User: The target is the polyadenylate-specific 3'-exoribonuclease AS from Actinomycetota, possibly just one domain of it.

Target sequence: MRVWYDGEFSTTAPEIGLISFGAVAEDGREFYAVSTEFDPATAHPWVKQNVLPQLPPPGDPAWMTRFALRSALLEFLGDTPVLWAWFGAYDHVALCQLWGSMPELPRSIPRLTLDVRQLWEHLGRPALPVQSTGLHHALDDARHVRLKWEALAERAYRLGLSV

Starting binder: GDDDDDEKKKKKKAFKKMIKRNQKELAKIFRKENPGISEEELREMVYKEMKKAAKNIWSYFFGDEPFDADEYLGDD

A model of the two together, with the target as the first chain:
């Protein structure tokens, strides 16, 4: 089953700090969690301005520890999903870091995240749908990753290619 | 002002509920991952992990206000 996902990060060089994780499955299920363990002091000023204001209030059930987040995400992903992200290098590292390092990643989770941005390059950079709402919110961004993928999959089909 | 204090109290109450919910979920996870763990060991593992998490997100919600770990992580 295909899953499109996106993280938001409290970037300080050289470290990646996960703030939130959003995912949409091909069957329409959605996942959204905000880490209780990110360090606000490490957030880049741009992240403080554009990402942190979109986080939910403390009563929201999306607030999870790393252990709760990875447990819920493992259940959401199921066995051997096909993972997609947009510019997915940070997203894939953050996914692995939920378990510590790549050897600790559960066998049910693939060690490859496919990159929608790379698919876009290979298909000749066609026009893509524009995200007009929910920018820099992990779940809204994940929904939009799916929309970009769907546009590219249709173009690939017209060119006789499989995605 | 008084309205600000009321909103802060509500926010702290919601924060405490979030902490308690996550403590319960951690206990469930740690019990499953550590068969045979004593209830005392389990409580200590949960407290240790929740203290780290709560300290970081406390500053996100409440800035420089002092964090009293026992108030939010202790037994009711």

Model: Every structure discussed here, and every rise, fall or lack of change in affinity, is a computational estimate rather than a measurement.

User: What do N22Y and L26V do together in the binder's first helix?

Model: Predicted affinity is much lower. Originally, Asn22 hydrogen-bonds to the backbone of the target's Trp63 and Thr65, while Leu26 rests against its Thr65 and Phe67. The mutant cannot be placed reliably, so its contacts are unknown. A bulky tyrosine could spoil the backbone bonds, or valine could be too short.

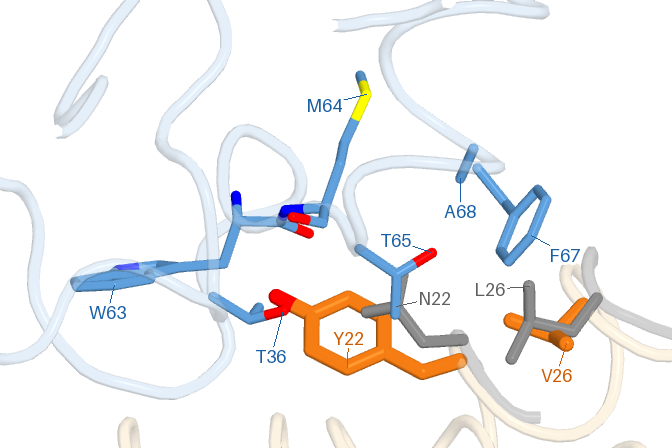
N22Y and L26V near the target's Trp63, Thr65 and Phe67, with old side chains gray, new ones orange and target residues blue. Here and below, any dashes link polar atoms that lie close in one sampled model; the text counts only contacts that most of the models share.

User: What about F15I in the first helix with I57D in the second?

Model: This pair lowers predicted affinity. Phe15 only grazed the target's Pro58, and Ile15 has no lasting contact. Ile57 lay against the target's Thr36, whereas Asp57 meets Ala41 in a shifted pose, with the binder's Lys11 and Ala14 leaving Pro58. A charge may be unwelcome where a hydrophobic side chain sat.

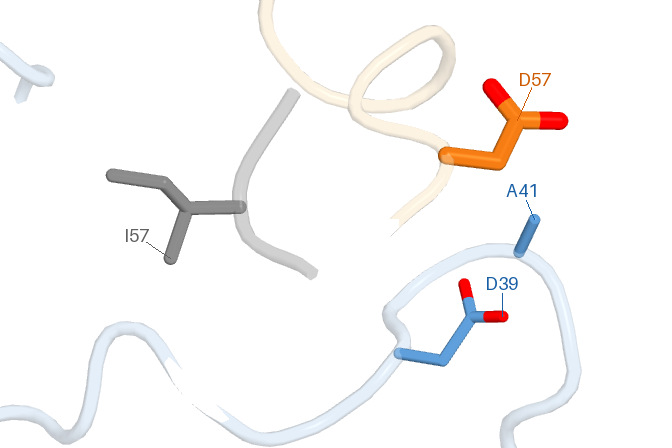
I57D near the target's Asp39 and Ala41, with the old binder laid onto the new pose.

User: And N22Q with E33D?

Model: Predicted affinity comes out lower. Gln22 keeps asparagine's backbone bonds, though it leans on the target's Met64 instead of Thr65. Asp33 loses the salt bridge that Glu33 made with the target's Arg70, probably because it is shorter. That is a plausible cost, but neither mutation is tested alone.

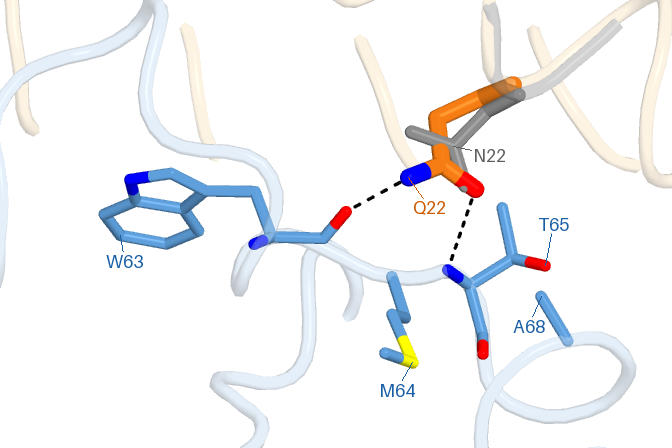
N22Q beside the target's Trp63, Met64 and Thr65.

User: How does a mutant with L26Q and E49Q fare?

Model: Its predicted affinity is lower. In the second helix, Gln49 replaces an uncomfortable like-charge pairing with the target's Glu37 by a hydrogen bond, but gives up contact with Phe67. Gln26 still touches Phe67 and hydrogen-bonds to Thr65, while the binder's Asn56 loses its bond to the Glu37 backbone. The new polar bonds may not repay the lost hydrophobic contact.

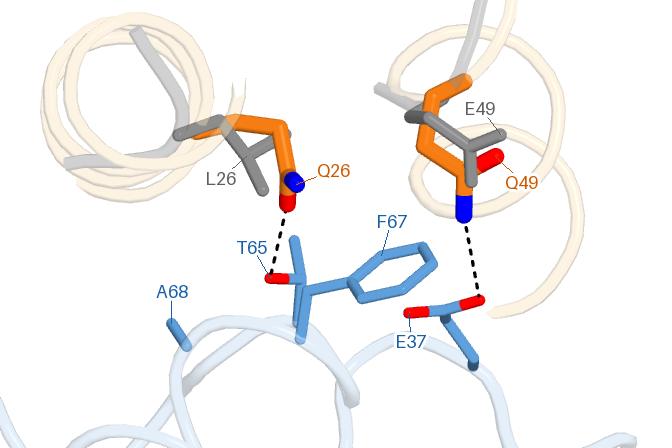
L26Q and E49Q with the target's Glu37, Thr65 and Phe67.

User: What happens with E49Y alone?

Model: Predicted affinity is higher, and this mutant becomes the incumbent. Glu49 touched the target's Phe67 but put a negative charge near its Glu37. Tyr49 hydrogen-bonds to Glu37 and lies against Glu37, Thr65 and Phe67, although the binder's Leu26 slips off Thr65. Tyrosine seems to suit this mixed surface, offering a donor for the acid and a ring for its neighbors.

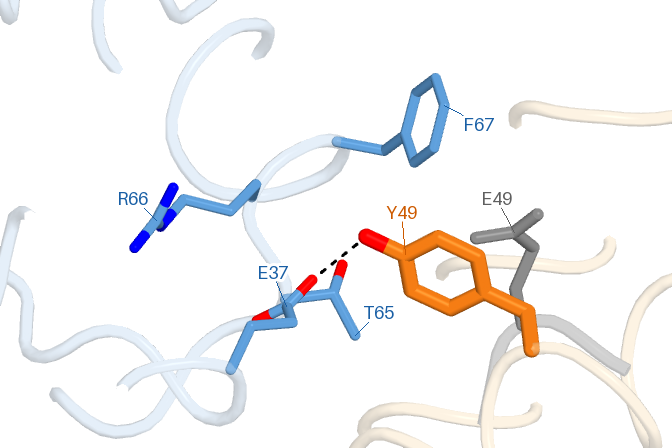
E49Y among the target's Glu37, Thr65 and Phe67.

User: Does Y60W, in the second helix, change anything?

Model: Predicted affinity is essentially unchanged, so the incumbent stays. Tyr60 touches the target's Phe38, Pro40, Leu52, Leu55 and Trp63 and hydrogen-bonds to the Leu52 backbone. Trp60 retains only the packing with Pro40 and Leu52, while the binder's Phe15 gains Pro58. The contacts do not readily explain why those losses cost so little.

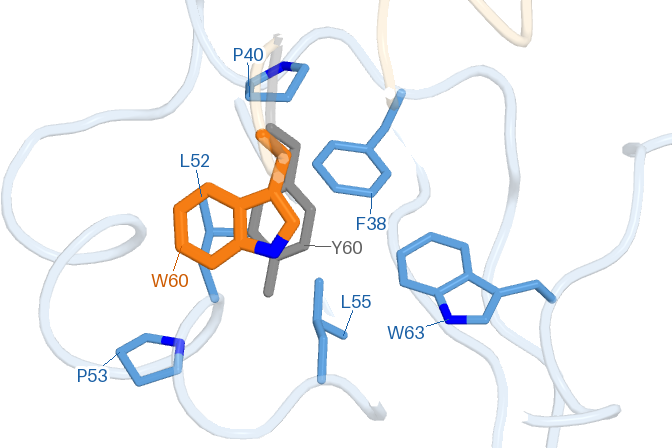
Y60W with the target's Phe38, Pro40, Leu52, Leu55 and Trp63.

User: Suppose the incumbent takes A14Q and F61W.

Model: Then predicted affinity is lower. Gln14 adds the target's Gly59 to alanine's contact with Pro58, and Trp61 adds Pro56 to phenylalanine's contacts with Pro57, Pro58 and Trp63. Elsewhere, however, the binder's Lys11, Ala53 and Tyr60 lose Pro58, Thr36 and Phe38, respectively. Extra bulk against this proline-rich loop may unsettle the surrounding fit.

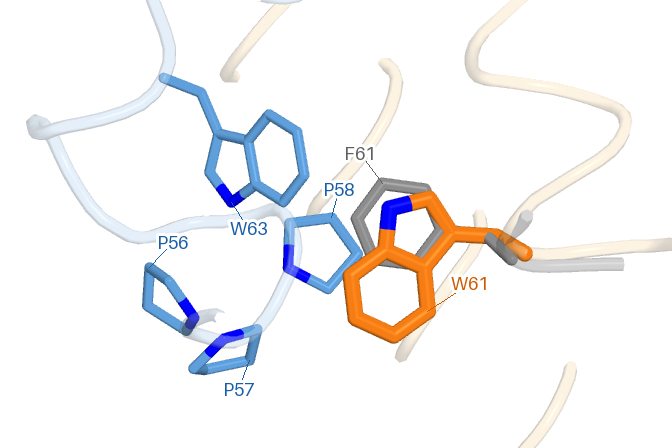
F61W against the target's Pro56, Pro57, Pro58 and Trp63.

User: What about F30M with Y49Q?

Model: The mutant has lower predicted affinity. Met30 touches the target's Phe67 as Phe30 did, but Gln49 holds none of tyrosine's contacts with Glu37, Thr65 and Phe67, and the binder's Ile29 also leaves Phe67. Removing both aromatic rings probably thins the hydrophobic cover there.

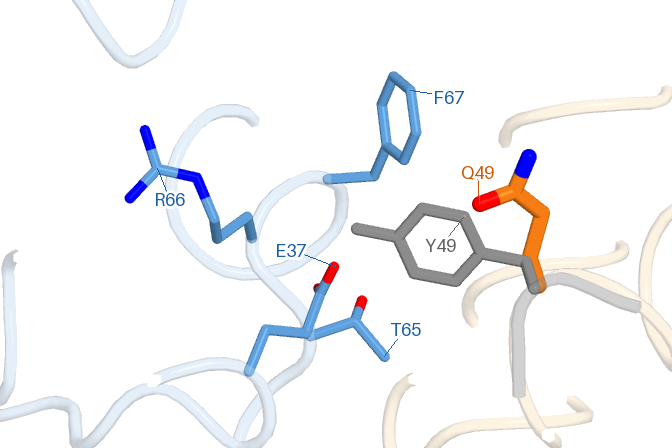
Y49Q near the target's Glu37, Thr65 and Phe67.

User: And R21Y with F30W, both in the first helix?

Model: Predicted affinity stays about level, and neither is kept. Arg21 hydrogen-bonded to the backbone of the target's Asp60 and Trp63 and touched Pro61, while Tyr21 makes no consistent contact. Trp30 preserves the contact with Phe67. Either arginine's bonds are worth little, or gains elsewhere, perhaps from the larger ring, offset them.

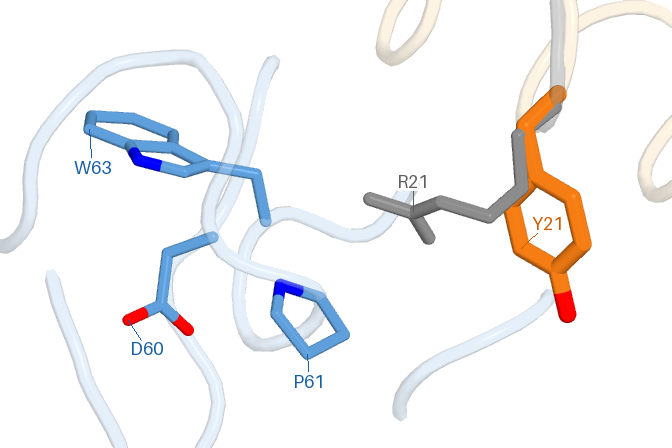
R21Y near the target's Asp60, Pro61 and Trp63.

User: How do L26F and I29N do?

Model: Predicted affinity is far lower. Both positions still reach the target's Phe67, but Asn29 lacks isoleucine's contact with Ala68. In the other helix, the binder's Ala53 comes away from Thr36 and Glu37, and Tyr60 from Phe38. Crowding at 26 or polarity at 29 could be disturbing the hydrophobic patch.

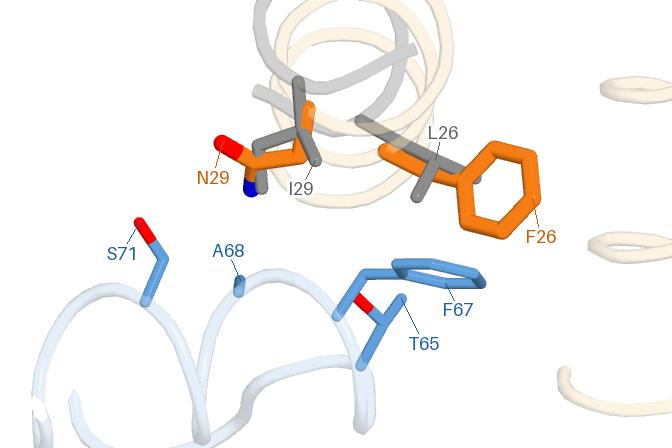
L26F and I29N around the target's Phe67 and Ala68.

User: What does I57L do by itself?

Model: It makes no appreciable difference to predicted affinity and is not adopted. Leucine, like isoleucine, sits against the target's Thr36 and Trp63. The binder's Phe15 gains Pro58 and Leu26 regains Thr65, while Ala53 loses Glu37 and Tyr60 loses Phe38 and Leu55. These shifts appear to balance.

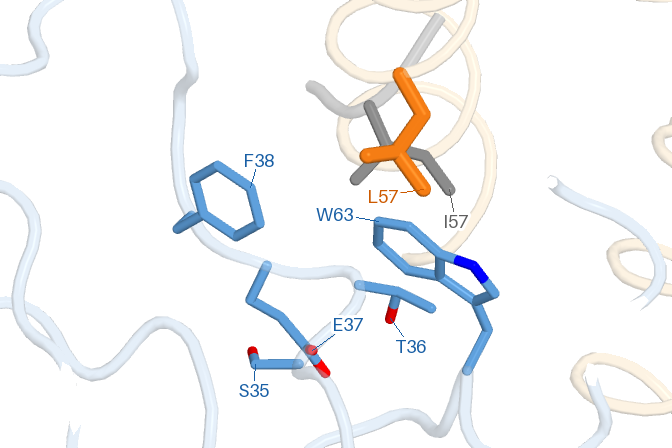
I57L beside the target's Thr36 and Trp63.

User: And I57L combined with S59A?

Model: Now predicted affinity is higher, and both mutations enter the incumbent. The contacts shift as they did with I57L alone, which points to S59A as the difference, at least alongside Leu57. Ser59 only brushed the target's Pro40, and Ala59 has no regular partner, so contacts do not explain the gain. Alanine favors helices and may steady the binder's second one.

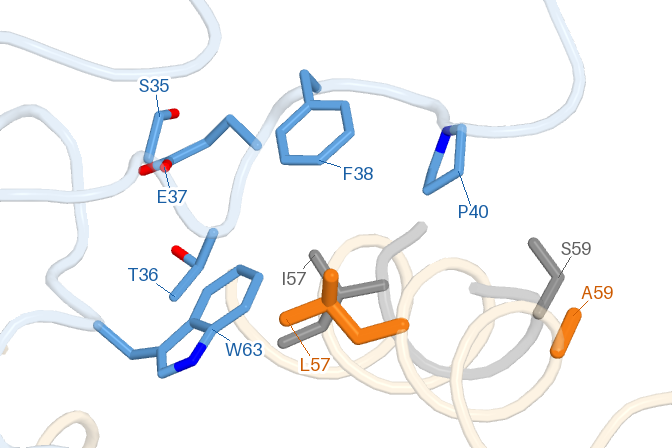
I57L and S59A with the target's Thr36, Pro40 and Trp63.

User: What comes of M18W, in the first helix?

Model: Predicted affinity is sharply lower. Met18 nestles against the target's Pro58 and Trp63. Trp18 leaves Pro58, touches Thr36, Gly59 and Trp63, and hydrogen-bonds to the Trp63 backbone. Despite new polar bonds elsewhere, the binder's Phe15 loses Pro58, and Arg21 loses Pro61 and its bond to Trp63. The large, rigid ring probably disrupts a fit that flexible methionine allows.

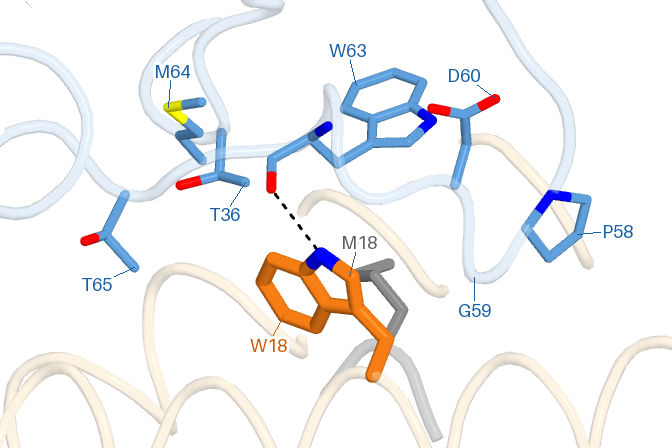
M18W among the target's Thr36, Pro58, Gly59 and Trp63.

User: What about A53P and N56R in the second helix?

Model: Together they give higher predicted affinity, making this mutant the incumbent. Pro53 extends alanine's contact with the target's Thr36 to Glu37. Asn56 merely touched the target's Asp39, whereas Arg56 also forms a salt bridge with it. A positive charge plausibly suits this acidic loop, and proline is accommodated despite its tendency to break helices, but their contributions cannot be separated.

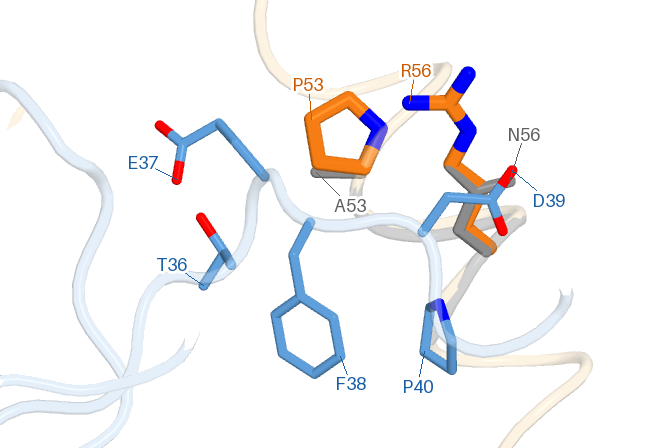
A53P and N56R along the target's Thr36, Glu37 and Asp39.

User: How does the incumbent respond to F15I with Y49I?

Model: With a much lower predicted affinity. Phe15 had been touching the target's Pro58, and Tyr49 its Glu37, Thr65 and Phe67. No trustworthy pose emerges for the mutant. Isoleucine has neither a flat ring nor a hydrogen-bonding side chain, so either site could suffer.

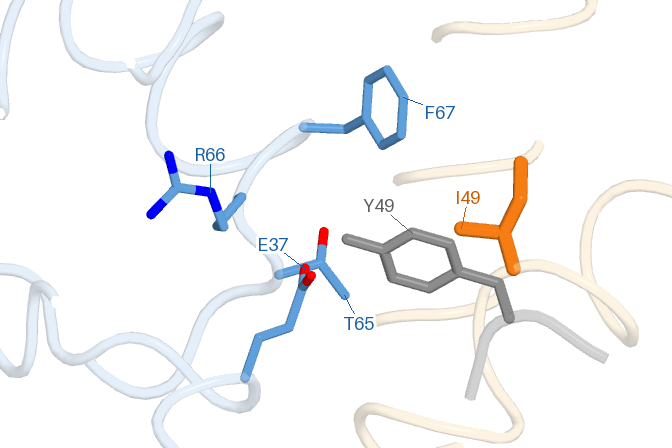
Y49I near the target's Glu37, Thr65 and Phe67.

User: And Y49D alone?

Model: Predicted affinity is far lower. Tyrosine's hydrogen bond and ring contacts disappear, Asp49 sets a negative charge beside the target's Glu37, and the binder's Leu26 loses Thr65. Repulsion and lost packing probably both contribute, consistent with tyrosine's advantage over the original glutamate.

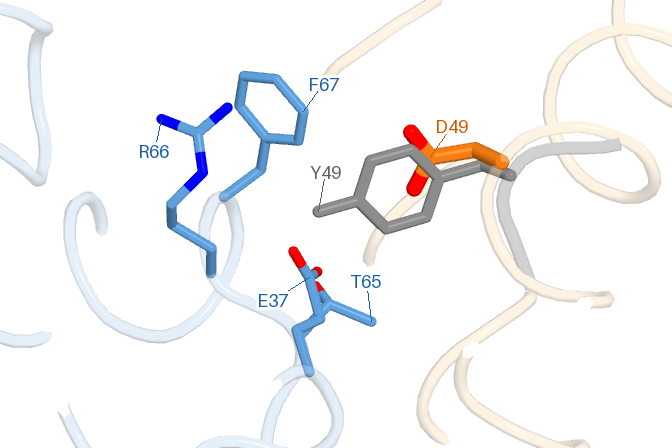
Y49D with the target's Glu37, Thr65 and Phe67.

User: What do M18L and I29W do?

Model: They leave predicted affinity substantially lower. Leu18 keeps methionine's contacts with the target's Pro58 and Trp63, and Trp29 keeps Phe67 but loses Ala68. The binder's Phe15, Phe30 and Met50 also lose Pro58, Phe67 and Thr65, respectively. Tryptophan may displace its neighbors, though leucine's branched shape could matter too.

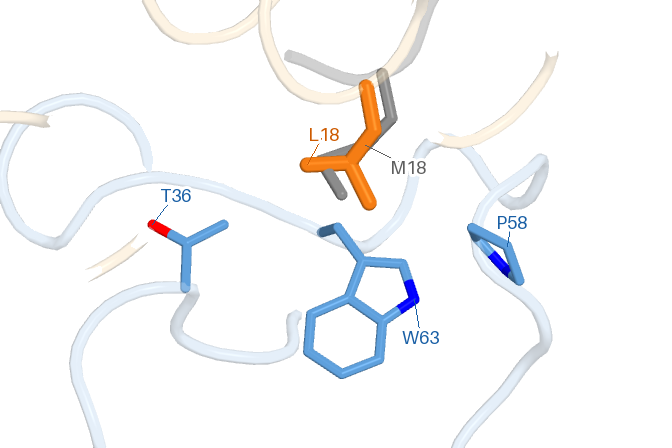
M18L beside the target's Pro58 and Trp63.

User: And L57M with F61Y?

Model: Predicted affinity is lower by a wide margin. Met57 stays on the target's Trp63 but swaps Thr36 for Phe38 and Pro40. Tyr61 hydrogen-bonds to the target's Pro56 backbone and keeps Pro58, yet loses Pro57 and Trp63. Satisfying the hydroxyl may draw the ring out of its hydrophobic seat, although methionine may share the cost.

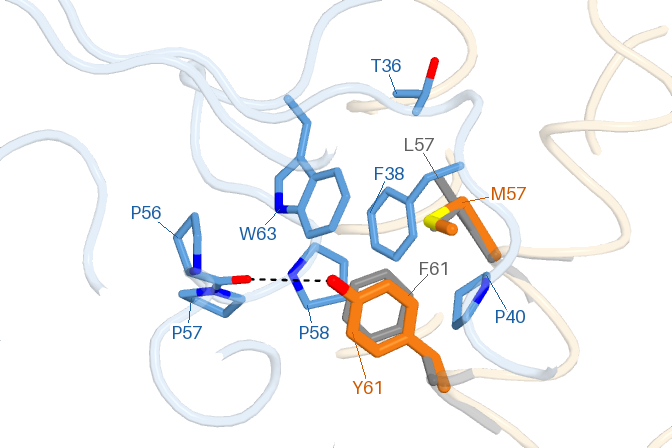
L57M and F61Y with the target's Thr36, Phe38, Pro56, Pro58 and Trp63.

User: Which design is best overall, and what does this target want?

Model: The best carries E49Y, A53P, N56R, I57L and S59A, all in the second helix. Its modelled interface is confident, and its predicted affinity is much higher than the starting binder's.

Final binder: GDDDDDEKKKKKKAFKKMIKRNQKELAKIFRKENPGISEEELREMVYKYMKKPAKRLWAYFFGDEPFDADEYLGDD

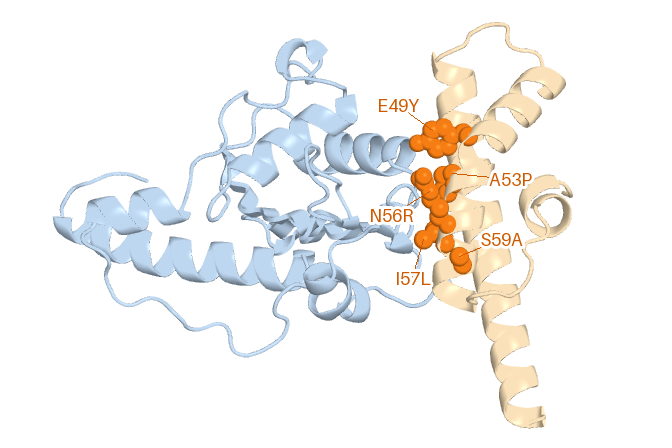
The whole final complex, with the target pale blue, the binder pale orange and side chains that differ from the start as orange spheres.

The predictions favor well-fitted hydrophobic side chains over two target patches. The binder's Phe15, Met18, Leu57 and Phe61 cover the region around Pro58 and Trp63, while Leu26, Ile29, Phe30 and Met50 cover that around Thr65 and Phe67. Position 57 accepts isoleucine or leucine, and position 60 accepts tyrosine or tryptophan against the target's Pro40 and Leu52.

The clearest preference is for tyrosine at binder position 49, donating a hydrogen bond to the target's Glu37 while its ring meets Thr65 and Phe67. Arg56 facing the target's Asp39 is favored together with Pro53, as is helix-friendly Ala59 alongside Leu57. The favored design also retains Asn22 for the target's backbone and Glu33 for its Arg70.

The predictions argue against an acid at 49 and tryptophan at 18. Less certainly, since these come in paired mutations, they disfavor polar side chains at 26, 29 and 57, and larger rings at 22, 26, 29 and 61, where a new contact or hydrogen bond may not make up for a disturbed fit.